User: The target is a tetratricopeptide repeat protein from Mesorhizobium, possibly one domain of it: MNHCPAPWSRLAIEYQALGRHAEAANAFRKVLELNPDLPGAQYGLGRSLAQLRELEEAAKVLSAVQDRSDPALRAKARIQLNKLKQDMNPSYIRMIPPERTSPTFAQASIASSLNPR

The starting design is an 82-residue minibinder: MSDLDDLSLDELLRRLERVVEAYADALAGAMSPGDQREFQEKVDRRPAGQVDPDEDDADPELREAAREFRALMRALRRRRRR

Computed backbone of the complex, before any changes:
């Protein structure tokens, strides 16, 4: 069963360099199917998903990298996660309604701000 | 020009995917688990750089897959250089 996933990682990197982030994500998923415990591939997948604006899935994948013992990769994943969280800030998430804030959702957020102390 | 330079980008990438599968299989058959892990770590550390296994292996399938992989990667890089 265990094939060497490294050539798939190289392919995924080339797809990223070409801006073909969907194909890159698919290739990184292949890497993780072959060996689920490869933080570099998890990081690469998260990067590709972020470019595709799949922000929640990207955050999940990058959070898994933070659980790794490789300090350099953890730091890179944390930086990307912080960037994603800025894109997913409350105003972005509050846009779950297609337009501006809906009264119901804005009411929940406003209730938090209307209850200053 | 080489046959590879005549291929469309999509044809290059489809061919690269087939070669990648063969290369992955050949590496698994030719390299110890420890050597495979070291190779994967090199690839992970240098995603933009070229990292290939040593071609001194006697396995002719690994040597052929590695050679074709490098040729396709070179053709792809030529395509990206404007």
């Amino acid at each position: 069963m265990n094939h060497c996933p490294a050539p798939w990682s190289r392919l995924a990197i080339e797809y990223q360099a070409l801006g073909r982030h969907a194909e890159a994500a698919n290739a990184f998923r292949k890497v993780l199917e072959l060996n689920p415990d490869l933080p570099g591939a998890q990081y690469g997948l998260g990067r590709s998903l972020a470019q595709l604006r799949e922000l929640e899935e990207a955050a999940k994948v990058l959070s898994a990298v933070q659980d790794r013992s490789d300090p350099a990769l953890r730091a890179k994943a944390r930086i990307q996660l912080n960037k994603l969280k800025q894109d997913m800030n409350p105003s972005y998430i509050r846009m779950i309604p297609p337009e501006r804030t809906s009264p119901t959702f804005a009411q929940a957020s406003i209730a938090s701000s209307l209850n200053p102390r | 020009m080489s046959d590879l330079d005549d291929l469309s980008l999509d044809e290059l990438l489809r061919r690269l995917e087939r070669v990648v599968e063969a290369y992955a299989d050949a590496l698994a058959g030719a390299m110890s688990p420890g050597d495979q892990r070291e190779f994967q770590e090199k690839v992970d550390r240098r995603p933009a750089g070229q990292v290939d296994p040593d071609e001194d292996d006697a396995d002719p399938e690994l040597r052929e897959a590695a050679r074709e992989f490098r040729a396709l990667m070179r053709a792809l890089r030529r395509r990206r250089r404007r």

How does it sit?

Model: Every structure and binding outcome here comes from prediction, not measurement. The binder's first helix lays Leu16, Val20 and Leu27 along a hydrophobic strip around target Pro7, Trp8 and Leu11. Its second helix reaches target Ala6, Ser9 and Gly40, while its third covers target Glu14 and Leu18.

User: What do L16Y and V20F do in the first helix?

Model: Predicted affinity decreases sharply. Both original side chains rest on target Leu11, and Val20 also meets target Pro7 and Trp8. The mutant cannot be placed reliably. Two aromatic rings may overcrowd this strip, though neither can be blamed alone.

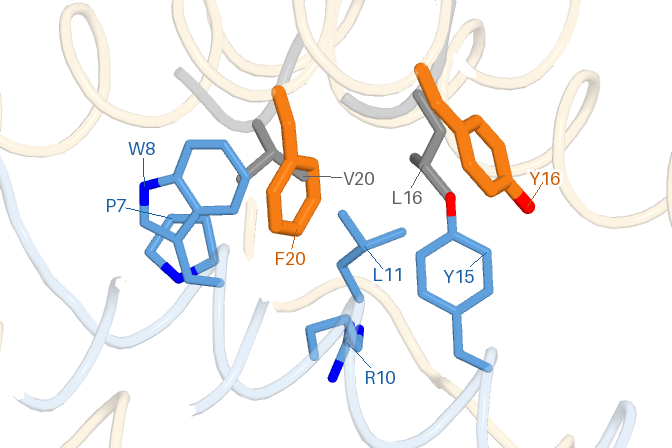
V20F and L16Y near target Pro7, Trp8 and Leu11, with old side chains gray, new ones orange and target residues blue. The close-ups each come from a single predicted structure, whose polar contacts are dashed; the text follows the consensus of the predictions, so the two can differ.

User: What about L16A, with R80K in the third helix?

Model: Predicted affinity holds level, so the starting design stays. Binder Ala16 only grazes target Leu11, and Lys80 lies against target Ala17 and Leu18 without arginine's salt bridge to target Glu14. New contacts, including binder Met73 on target Leu11, may compensate.

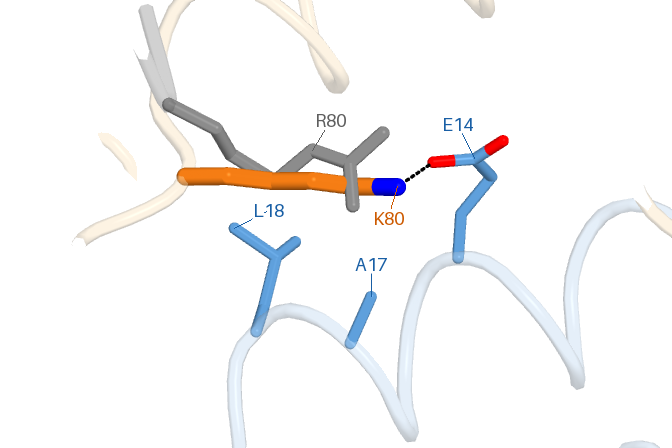
R80K beside target Glu14, Ala17 and Leu18.

User: And A28G in the first helix, with L76W in the third?

Model: This design is expected to be a weaker binder. Binder position 28 trades contact with target His3 for a backbone hydrogen bond to target Asn2. The tryptophan keeps leucine's contacts and adds target Ala17, but binder Arg80 loses its salt bridge and binder Arg46 approaches the similarly positive target Arg10. Those electrostatic costs may outweigh the added packing.

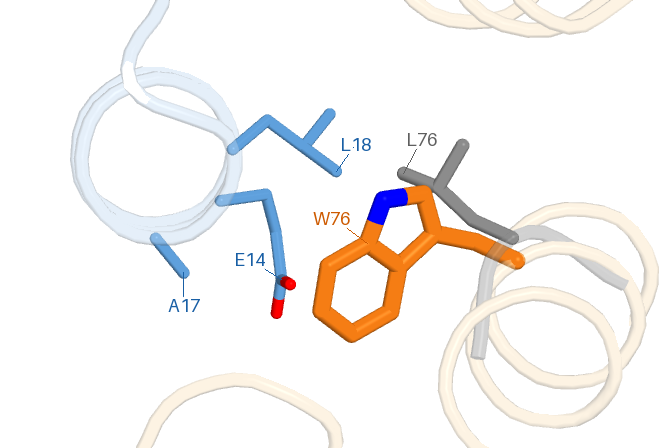
L76W beside target Glu14, Ala17 and Leu18.

User: How do E21M and A24R fare in the first helix?

Model: The pair is computed to be strongly unfavorable. Originally, binder Glu21 leans on target Trp8, while Ala24 touches target Pro7 and shares a backbone hydrogen bond with target Cys4. No dependable bound arrangement emerges afterward. With the backbones so close, arginine plausibly lacks room.

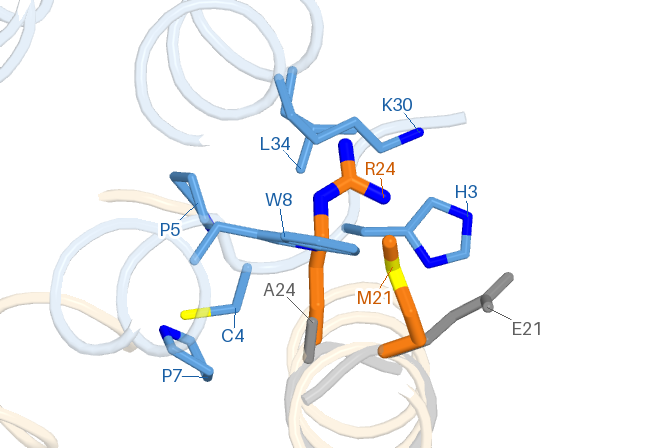
A24R and E21M laid onto the earlier design's pose, near target Cys4, Pro7 and Trp8.

User: What about A24S, with F69H in the third helix?

Model: Predicted affinity increases, making this the best design so far. Binder Ser24 keeps the backbone pairing with target Cys4 and adds a hydrogen bond to that same backbone, which suggests that a small hydroxyl suits this tight spot. His69 only brushes target Arg10, where phenylalanine packed. Both mutations carry forward, and their contributions cannot be separated.

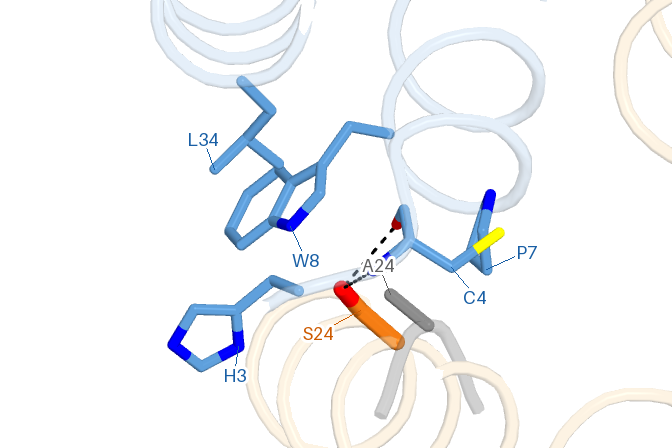
A24S beside target His3, Cys4 and Pro7.

User: What does adding D44M in the second helix do?

Model: The result is expected to be a stronger binder, and the mutation is kept. Binder Asp44 hardly reaches target Ser9, whereas methionine settles against target Phe28 and Gly40. A flexible, nonpolar side chain probably suits that aromatic surface better than a short, charged one that is costly to bury.

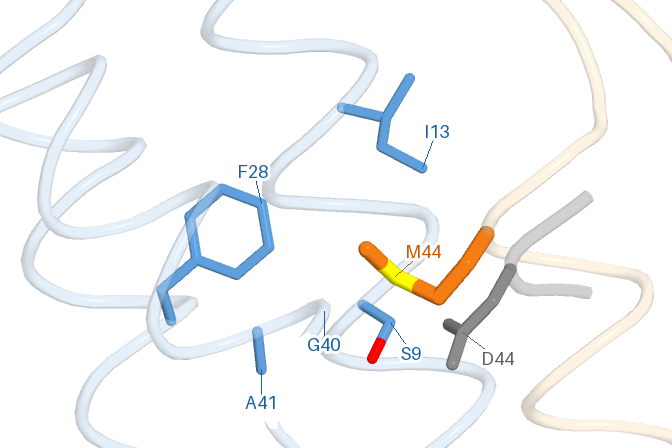
D44M near target Ser9, Phe28 and Gly40.

User: And R46T, in the loop after that helix?

Model: Predicted affinity is essentially unchanged, so arginine stays. Threonine still touches target Arg10, removes the like-charge pairing and makes a backbone hydrogen bond to it. However, binder Gln50 loses its own bond to that residue, and binder Val20 leaves target Leu11, perhaps cancelling the benefit.

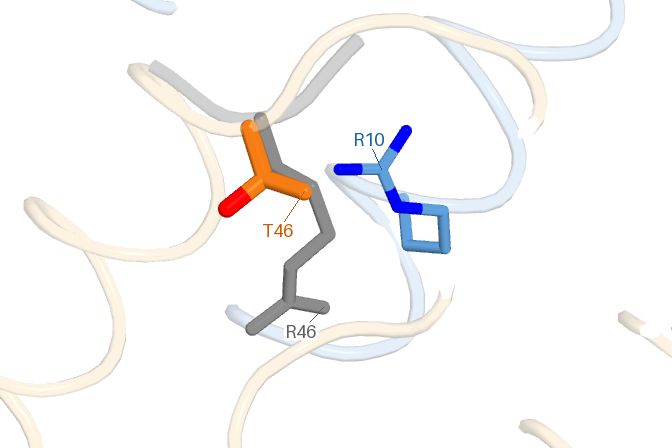
R46T beside target Arg10.

User: What if that loop takes R46Q and P47A?

Model: Predicted affinity decreases against the best design so far. Binder Arg46 and Pro47 both engage target Arg10, but neither replacement holds a lasting contact. Backbone hydrogen bonds from binder Gly49 and Gln50 also vanish. Proline's rigidity may help position this loop.

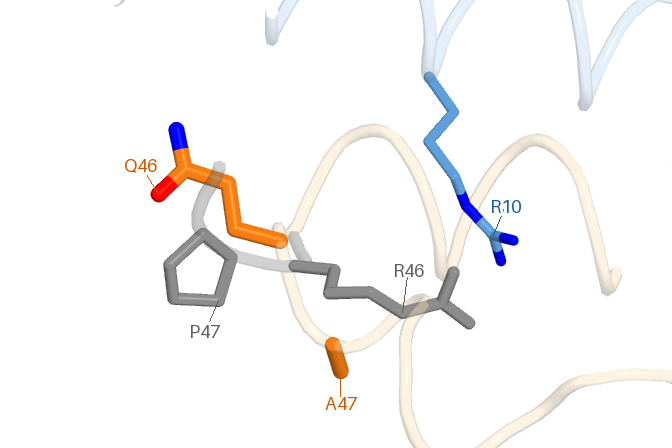
R46Q and P47A beside target Arg10.

User: How about L27F in the first helix?

Model: This mutation alone is computed to be highly unfavorable. Leucine touches target Cys4 and Pro7, while phenylalanine keeps only Cys4. A flat ring may fit less well than a branched chain, though that small contact change hardly explains so large an effect.

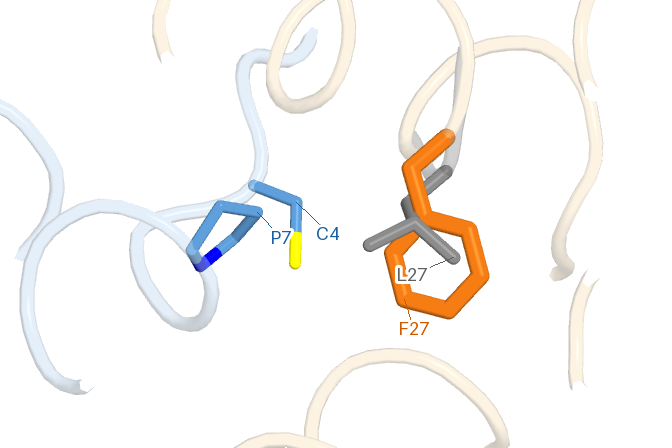
L27F beside target Cys4 and Pro7.

User: What happens when A28G is paired with A48T in the loop?

Model: The combination is computed to be favorable, and both join the best design so far. Neither residue's contacts explain why: Gly28 only skims target Asn2 and His3, where alanine packed, and Thr48 gives up alanine's faint contacts. Binder Met44 and Pro47 now reach target Ile13, and binder Asp25 meets target His3, so the benefit may be indirect. A28G also appears in the unfavorable pair with L76W, so glycine cannot simply take the credit.

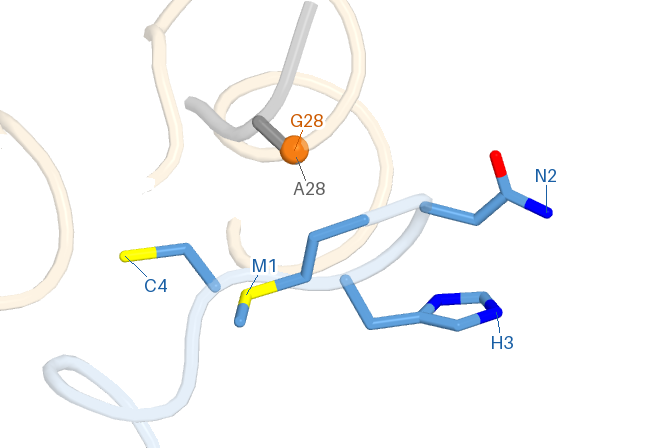
A28G near target Asn2, His3 and Cys4.

User: What do L13N and S24G do in the first helix?

Model: This design is expected to be a much weaker binder. Leucine's packing against target Tyr15, Leu18 and Arg20 gives way to a hydrogen bond with Tyr15. Glycine keeps the backbone pairing with target Cys4 but lacks serine's extra bond. Binder Asp10 also loses its salt bridge to target Arg20. Both ends of the helix's grip probably loosen.

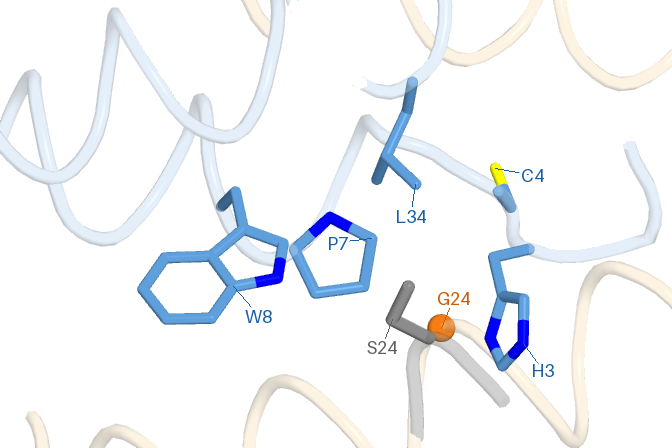
S24G near target His3, Cys4 and Pro7.

User: And L4P near the binder's N-terminus, with V20A?

Model: The pair is computed to be roughly neutral and is not kept. Binder position 4 has no stable target contact either way. Ala20 retains target Pro7 and Trp8 but not Leu11, a loss perhaps offset by binder His69 engaging target Pro7 and Arg10.

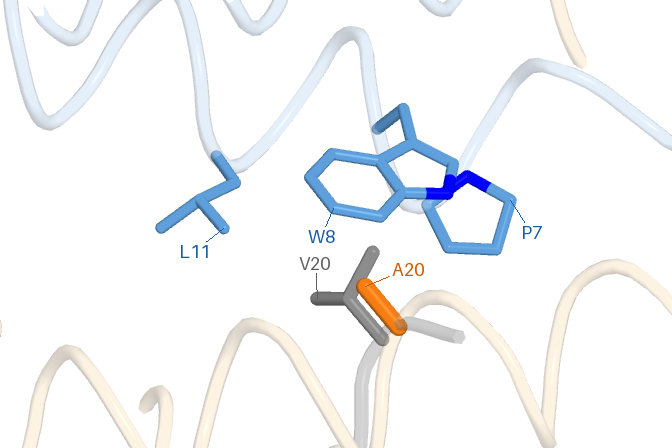
V20A beside target Pro7, Trp8 and Leu11.

User: What about P47E in the loop and H69W in the third helix?

Model: Predicted affinity decreases. Tryptophan lies against target Pro7 and Arg10, more than histidine manages, but glutamate forfeits proline's contact with target Ile13 and its backbone bond to target Arg10. This again suggests that proline matters, although the first helix also loses some packing.

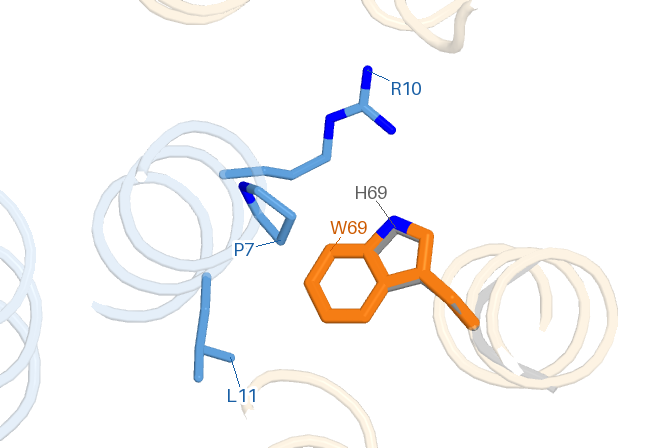
H69W near target Pro7, Arg10 and Leu11.

User: How do G29R in the first helix and T48Y in the loop fare?

Model: Binding is expected to be about as strong, and neither is adopted. Arginine, like glycine, scarcely reaches target Asn2. Tyrosine gains only glancing contact with target Ile13, Glu14 and Ala17. Both positions appear peripheral.

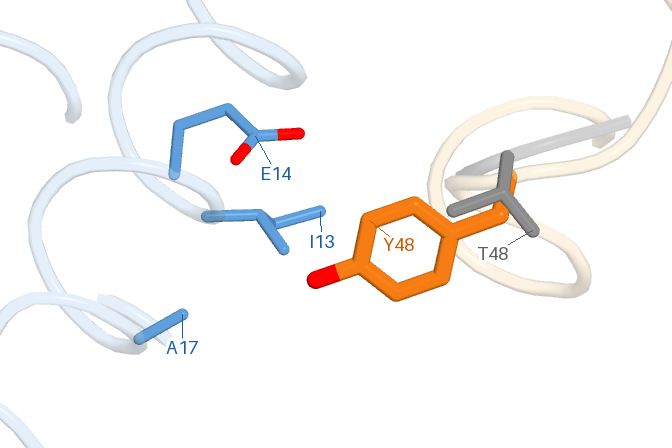
T48Y near target Ile13, Glu14 and Ala17.

User: What does Q40A do in the second helix?

Model: Predicted affinity hardly moves, so glutamine remains. Alanine loses the hydrogen bonds to target Ala6 and Ser9 but still nestles against target Ala6 and Leu38. Those bonds may add little, since polar groups can also bond with water.

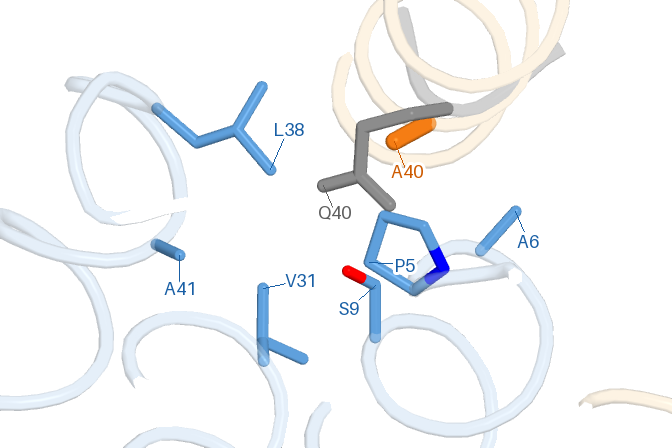
Q40A near target Ala6, Ser9 and Leu38.

User: And D25A in the first helix, with F39Y in the second?

Model: Together they are computed to be about neutral and are left out. Ala25 still touches target His3 without aspartate's hydrogen bond, and Tyr39 keeps target Ala6 but loses Cys4. A new backbone bond from binder Gly28 to target Asn2 may balance this.

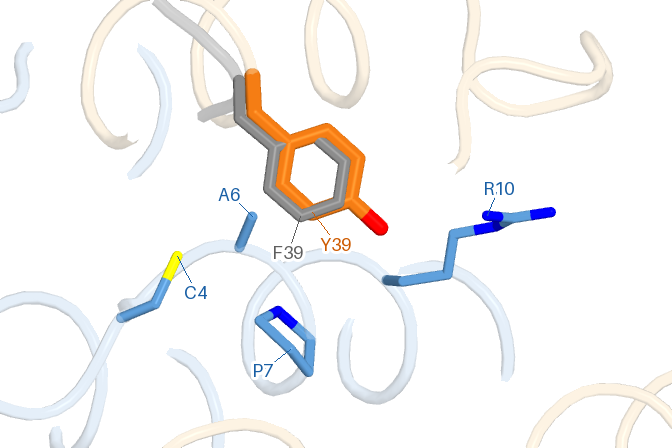
F39Y near target Cys4, Ala6 and Pro7.

User: Which design is best overall?

Model: The one carrying A24S, A28G, D44M, A48T and F69H, which has a confidently modelled interface and is expected to be a far stronger binder than the start.

Its sequence is: MSDLDDLSLDELLRRLERVVEAYSDALGGAMSPGDQREFQEKVMRRPTGQVDPDEDDADPELREAAREHRALMRALRRRRRR

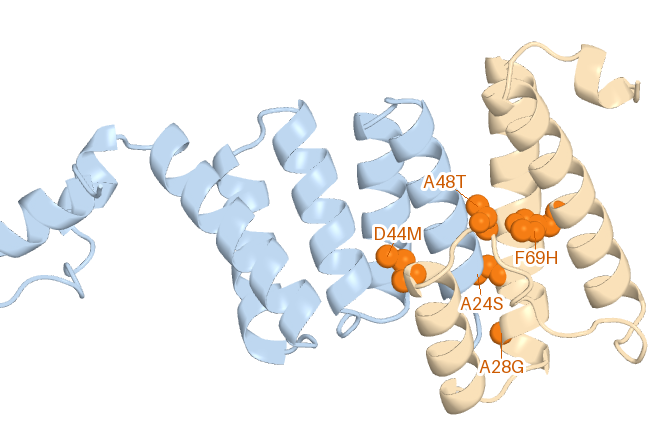
The final complex, with the target pale blue, the binder pale orange and side chains that differ from the start as orange spheres.

User: What does this target want from a binder?

Model: The predictions favor aliphatic side chains along the first helix: binder Leu13 against target Tyr15 and Leu18, binder Leu16 and Val20 over target Leu11, and especially binder Leu27 on target Cys4 and Pro7. They favor a small residue at binder position 24, where serine can bond to the target backbone. The clearest single gain is binder Met44, reaching target Phe28. Binder Pro47 appears to hold the loop against target Arg10 and Ile13, while binder Asp10, Asp52 and Arg80 complement the charges of target Arg20, Arg10 and Glu14, respectively.

The predictions argue against phenylalanine at binder position 27. Less certainly, because these mutations come in pairs, they also discourage bulky residues at 16, 20 and 24, a polar residue at 13, and replacing Pro47.